The target is a SnoaL-like domain-containing protein.

Target sequence: MDDLTLPAAIAAFITATNAADSDQFVAQFTPDAVLDDWGTTYNGPTEIAKWNQTDNIGKQSHFELEDFTQDNAMTWTVQLNVTGNGFNGTSPFRMTIKDDLLVRVEILPD

Starting minibinder sequence: KKKRYKVLEMIDIKLNGINIPLIFIPFYYYEDEDEDEDEDEDEYDYYLQIVAINKNGTPQSFVLEMKKSVAEKLIEEIKKKLQ

Folding the sequences together gives this model.
């Protein structure tokens, strides 16, 4: 794997949301992962699954991938256009990869 | 320096209940470089990234290189078949 492509776990994060596949979505996170939604943190797969049900797949979120950058060896910023019954708009998602899975996802203001 | 990968297209294919995203990525550029870069070259290579999720949930990817014109035609044909 090189830095010319999007980490596969990030791609799976996007496609699982678009397919409304909550099991696949949660499977992309490490056991110690943290999701930070504008300062509200969800610690571990159980809390992240609840966020997914309340704010993501449960709101029928759909992501359109616009671009991405690699911020450092472990961190990528992905620009996603979000539509659905909850948040709508374009947001940077800062994602940290450990052992080929997501250890941190930060949803940032545009 | 940061490399920016502007995504041309991301197409999700569902096979036997498995989602397989196809991500078409043109060549990258550095965000903080001079914007006077030569932009009239349309023939640079694209990367097609295919992602698959193993049964244990571990994703894997494969990368193919192709010309821009080939990538655009492939996107068009896939979208036509998927309607």
């Amino acid at each position: 794997m090189d830095d010319l492509t999007l980490p596969a776990a990030i791609a799976a994060f996007i496609t699982a949301t678009n397919a409304a596949d909550s099991d696949q979505f949660v499977a992309q996170f490490t056991p110690d992962a943290v999701l930070d939604d504008w300062g509200t943190t969800y610690n571990g797969p159980t809390e992240i699954a609840k966020w997914n049900q309340t704010d993501n797949i449960g709101k029928q979120s759909h992501f359109e991938l616009e671009d991405f950058t690699q911020d450092n060896a472990m961190t990528w910023t992905v620009q996603l256009n979000v539509t659905g019954n909850g948040f709508n708009g374009t947001s940077p998602f800062r994602m940290t990869i450990k052992d080929d899975l997501l250890v941190r996802v930060e949803i940032l203001p545009d | 320096k940061k490399k920016r990968y502007k995504v041309l297209e991301m197409i999700d294919i569902k096979l036997n209940g498995i989602n397989i995203p196809l991500i078409f990525i043109p060549f990258y550029y550095y965000e903080d470089e001079d914007e006077d870069e030569d932009e009239d070259e349309d023939e640079y290579d694209y990367y097609l990234q295919i992602v698959a999720i193993n049964k244990n949930g571990t994703p894997q990817s494969f990368v193919l290189e192709m010309k821009k014109s080939v990538a655009e035609k492939l996107i068009e044909e896939i979208k036509k078949k998927l309607q």

Every structure and every effect on binding described here is computed, with nothing measured.

## Variant 1: Y5H

With Y5H in the binder, predicted binding is stronger than for the starting design. Like tyrosine, histidine touches target L4 and F68 and hydrogen-bonds to the backbones of D3 and F68. Binder G57 gains a backbone hydrogen bond to target Q28, while binder Y28 leaves target L4. A smaller ring apparently suffices, and this becomes our working design.

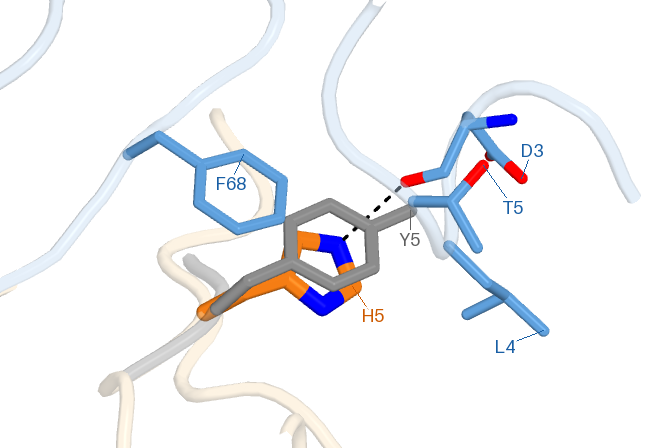
Y5H near target D3, L4 and F68, with the old side chain gray, the new one orange and target residues blue. The close-ups each come from a single predicted structure, whose polar contacts are dashed; the discussion ignores those that don't recur across predictions.

## Variant 2: R4L

Basically, R4L leaves predicted binding where it was. Leucine still rests against target D67 and T69 but cannot form arginine's salt bridge with D67, suggesting that the charge is dispensable. We keep R4.

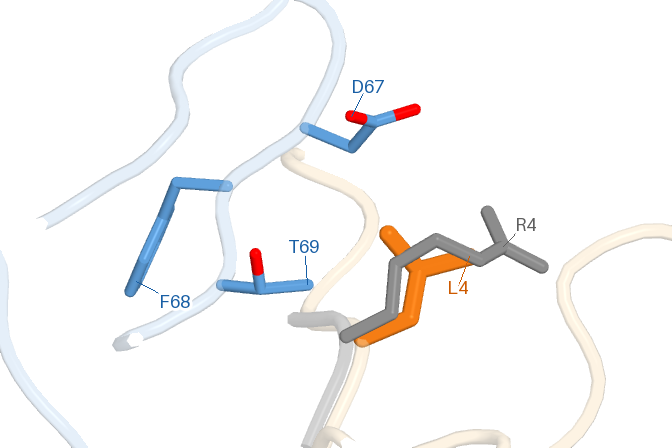
R4L beside target D67, F68 and T69.

## Variant 3: S61G

The S61G variant's predicted affinity probably sinks below the working design's. Serine only grazes target A8, and with glycine the binder cannot be placed reliably. Perhaps glycine's flexibility unsettles the binder's strand. S61 stays.

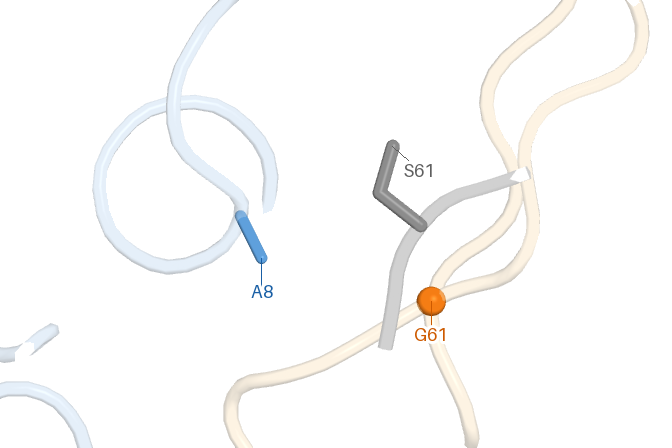
S61G near target A8.

## Variant 4: K3D, H5F, K6H

Given K3D, H5F and K6H, modelled binding drops. There is no dependable bound structure to inspect. Aspartate replaces a lysine that paired with target D3, so repulsion is plausible, but we cannot separate the mutations and keep none.

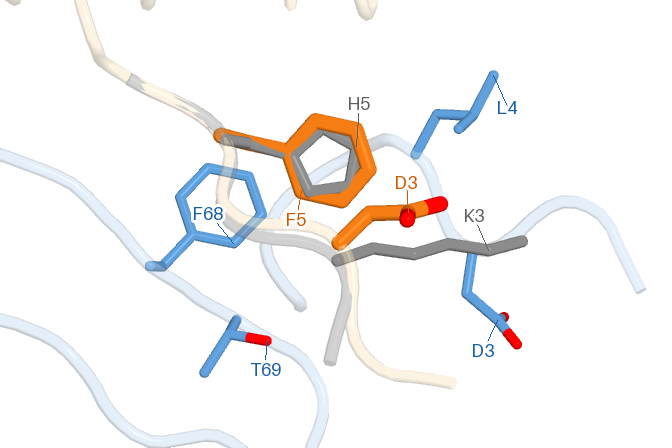
H5F and K3D with target D3, L4, F68 and T69.

## Variant 5: I25F

It seems from the prediction that the I25F variant binds more strongly than the working design. Isoleucine touches target F68, whereas phenylalanine also reaches L4 and T5, and binder Y28 returns to target L4. The larger ring may cover this mostly hydrophobic patch better. We carry F25 forward.

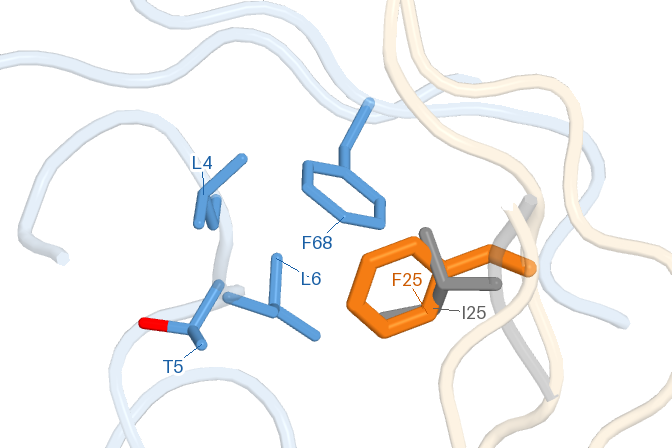
I25F among target L4, T5, L6 and F68.

## Variant 6: Q49M

With Q49M in place, binding is predicted to be weaker than for the working design. Glutamine touches target T5 and L6 and hydrogen-bonds to the L6 backbone. Methionine touches L6 and A8 but lacks the amide for that bond, a likely reason for the decline. We keep Q49.

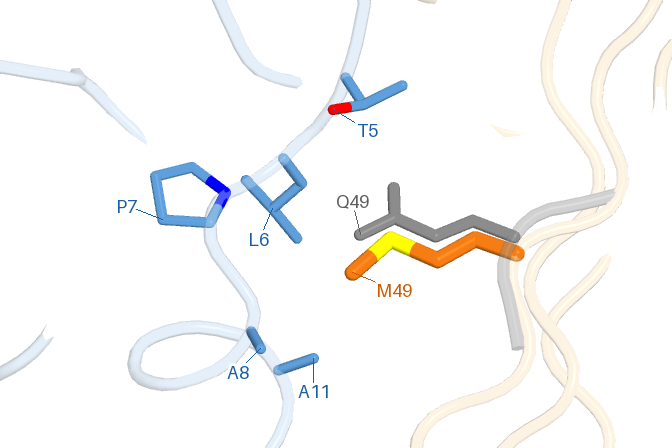
Q49M near target T5, L6 and A8.

## Variant 7: P21H

In essence, P21H pushes computed binding downward. Histidine retains proline's contact with target T15 and even adds a hydrogen bond to it. Elsewhere, though, binder V7 leaves target D67 and binder Y28 leaves target L4. Proline may help hold the binder's shape, and it stays.

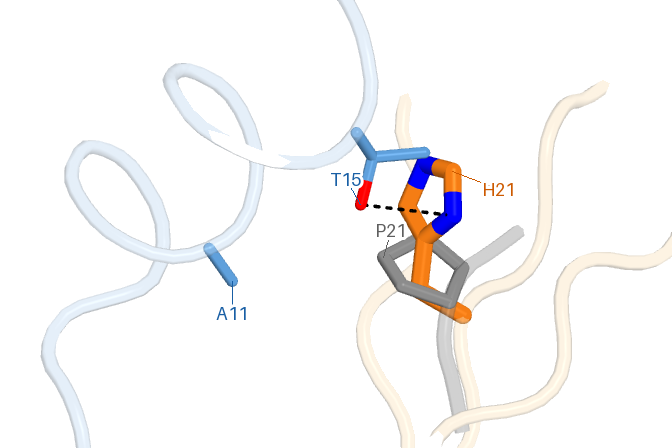
P21H beside target A11 and T15.

## Variant 8: K3T, Q49I, P59Y

With K3T, Q49I and P59Y, predicted affinity probably falls below the working design's. Tyrosine extends proline's contact with target A8 to A12 and Q24, hydrogen-bonding to the latter. However, threonine gives up the salt bridge to target D3, and isoleucine loses the hydrogen bond to target L6. That echoes Q49M, though no mutation is isolated here. None is kept.

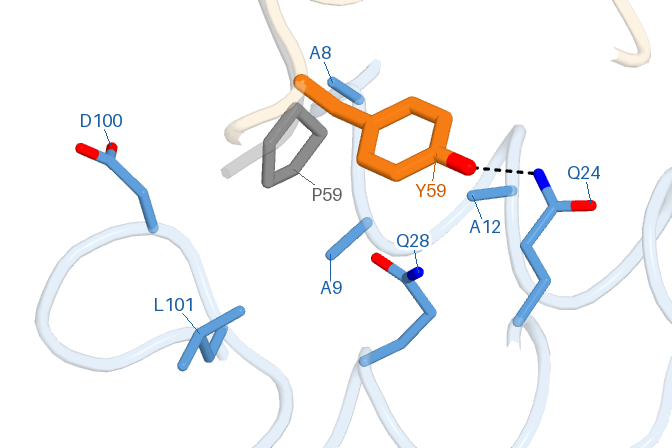
P59Y near target A8, A12 and Q24.

## Variant 9: K6L, F25M, Y28W

Given K6L, F25M and Y28W, predicted binding drops sharply. Leucine, like lysine, only skims target E66 and D67. Methionine keeps target F68 but loses L4 and T5, and tryptophan fails to hold tyrosine's contact with L4. Uncovering that hydrophobic residue may contribute to the combined loss. We discard the set.

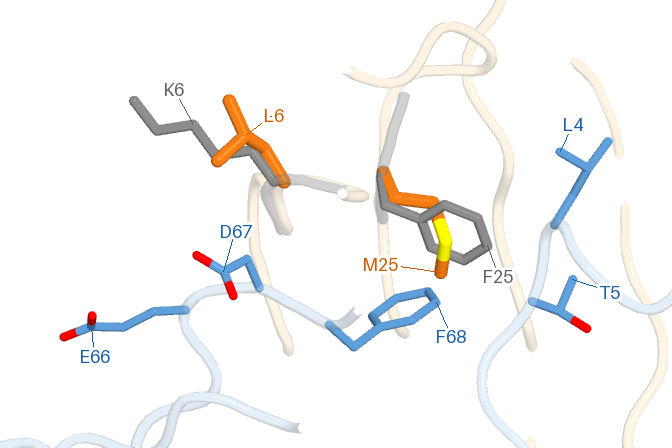
F25M and K6L with target L4, T5, E66, D67 and F68.

## Variant 10: K2G, M10I, Y28M

The variant with K2G, M10I and Y28M seems, in the model, to bind less strongly than the working design. Glycine removes the salt bridge to target D71. Isoleucine keeps target I14 and L65 and adds T15, but binder D12 loses its hydrogen bond to T15. The new methionine lets go of target L4. Any of these could matter, and we adopt none of the mutations.

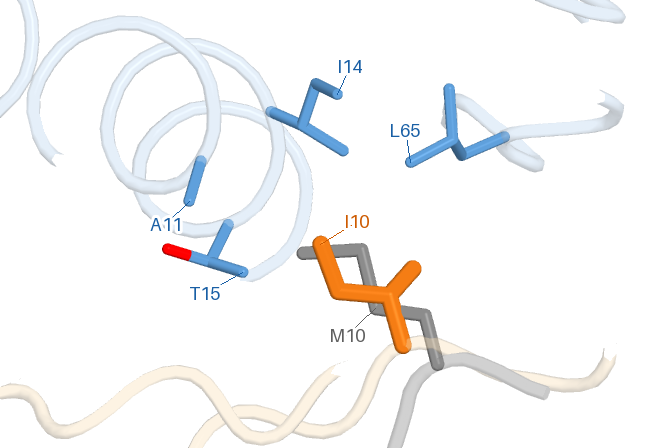
M10I among target I14, T15 and L65.

## Variant 11: F27L

With F27L in place, predicted binding is about the same as for the working design. Phenylalanine leans on target L4, while leucine finds no lasting partner. This loop contact appears expendable, but we keep F27 for now.

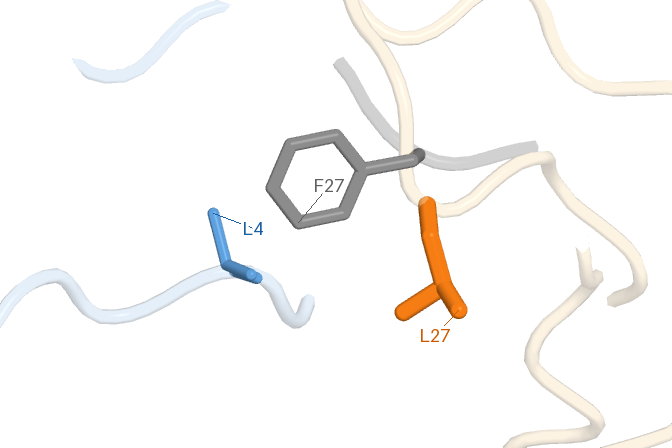
F27L near target L4.

## Variant 12: F24I

Basically, F24I lowers predicted binding. Neither side chain consistently touches the target, so direct contacts do not explain this. Phenylalanine may support the binder's own fold, and we retain it.

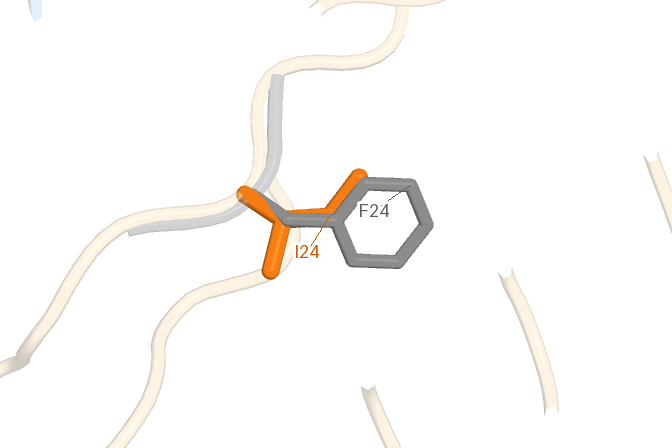
F24I, with no target residue close enough to show.

## Variant 13: P59K

The P59K variant's predicted affinity probably rises above the working design's. Proline touches just target A8. Lysine lies along A8, A9 and Q28, hydrogen-bonds to Q28 and the D100 backbone, and forms a salt bridge with D100. The backbones of binder N54 and G57 also gain hydrogen bonds to target Q24 and Q28, respectively. A long chain with a positive tip appears well suited to crossing the alanines and reaching the acid. K59 joins the working design.

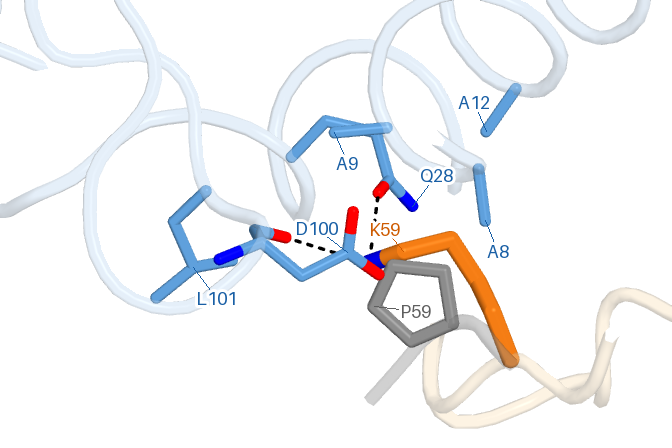
P59K with target A8, A9, Q28 and D100.

## Variant 14: K3H

Given K3H, computed binding stays level. Histidine loses lysine's salt bridge to target D3 and merely brushes target F68 and T69. Losing that bridge alone therefore seems unlikely to explain the earlier declines involving position 3. K3 stays.

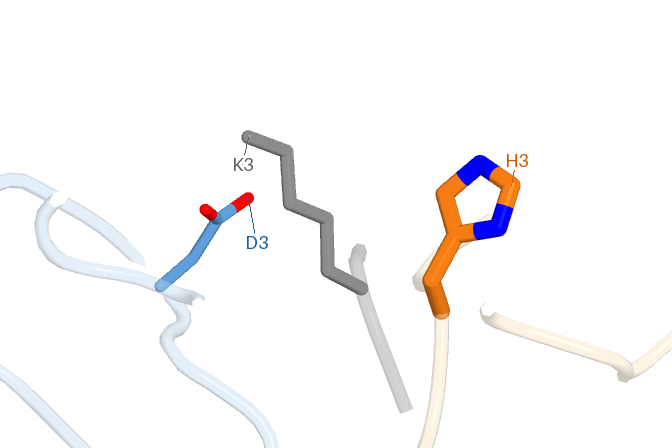
K3H near target D3.

## Variant 15: F27V

It seems the F27V variant is predicted to bind about as strongly as the working design. Valine, like leucine before it, loses the contact with target L4, again suggesting that this position needs no aromatic ring. The working design is unchanged.

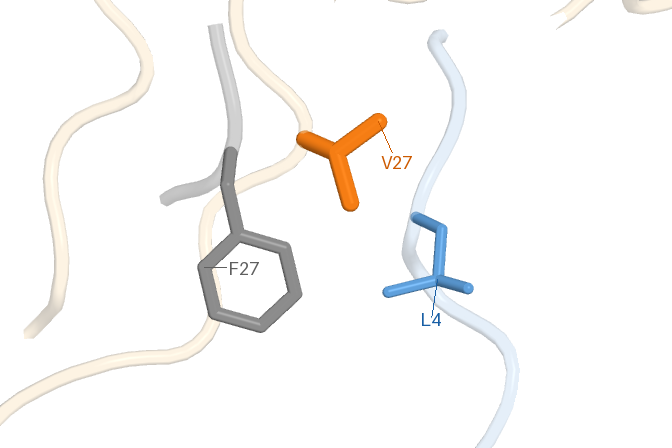
F27V near target L4.

## Variant 16: H5V, L15I, F27E

With H5V, L15I and F27E in place, predicted binding is stronger than for the working design. Valine, a good strand former, preserves the contacts with target L4 and F68, including the backbone bond to F68. Position 15 has no steady target contact before or after. Glutamate gives up target L4 and sits near target D3, a like charge.

Elsewhere, binder Y28 reaches target D3, binder Y47 hydrogen-bonds to it, and binder N19 meets target T15. Meanwhile, binder F25 leaves target L4 and F68, and binder D12 loses a hydrogen bond to target N18. These mixed changes single out no cause, and we carry all three mutations forward.

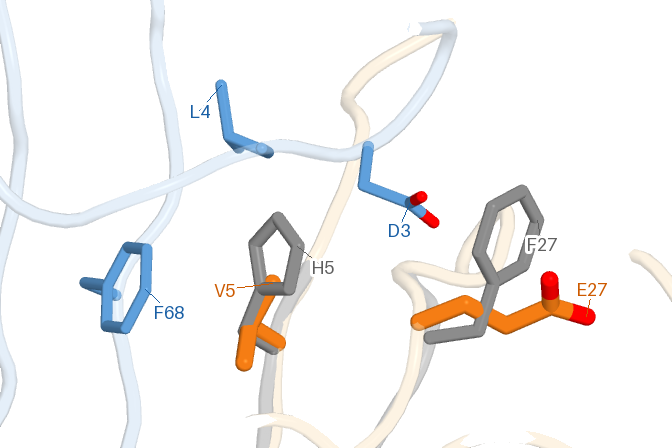
H5V and F27E with target D3, L4 and F68.

## What the target wants

The best design overall carries Y5V, L15I, I25F, F27E and P59K. It is predicted to bind far better than the start, with a confidently modelled interface.

Final sequence: KKKRVKVLEMIDIKINGINIPLIFFPEYYYEDEDEDEDEDEDEYDYYLQIVAINKNGTKQSFVLEMKKSVAEKLIEEIKKKLQ

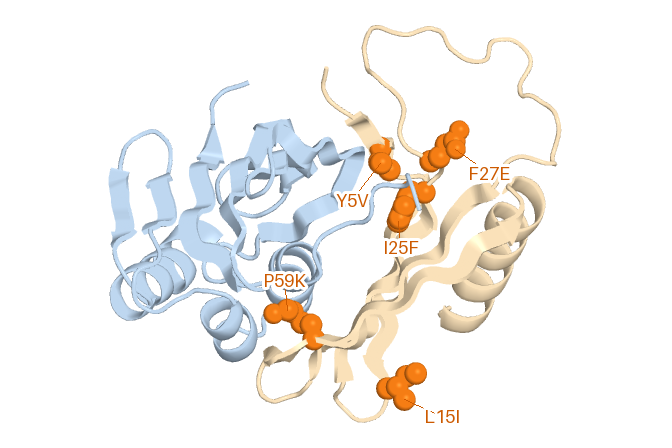
The final complex, with the target pale blue, the binder pale orange and side chains that differ from the start as orange spheres.

The predictions favor a binder whose V5 and V7 pair backbone to backbone with target F68 and E66. Hydrophobic side chains fill in nearby, with binder V5 and Y28 on target L4, M10 on target I14 and L65, and V51 and I53 along the target's alanine-rich helix. At binder position 25, phenylalanine is preferred over isoleucine, although it ends up touching only target T5.

Among polar contacts, the predictions favor glutamine at binder position 49 to meet the target's L6 backbone, and lysine at 59 to reach target Q28 and D100. The salt bridges from binder positions 3 and 4 each look optional, and position 27 tolerates varied side chains.

The models argue against swapping binder Q49 for a hydrophobic residue, and against P21H, F24I and S61G, even though F24 and S61 have little or no contact with the target. Replacing binder Y28 also calls for caution, although that evidence comes only from combined mutations.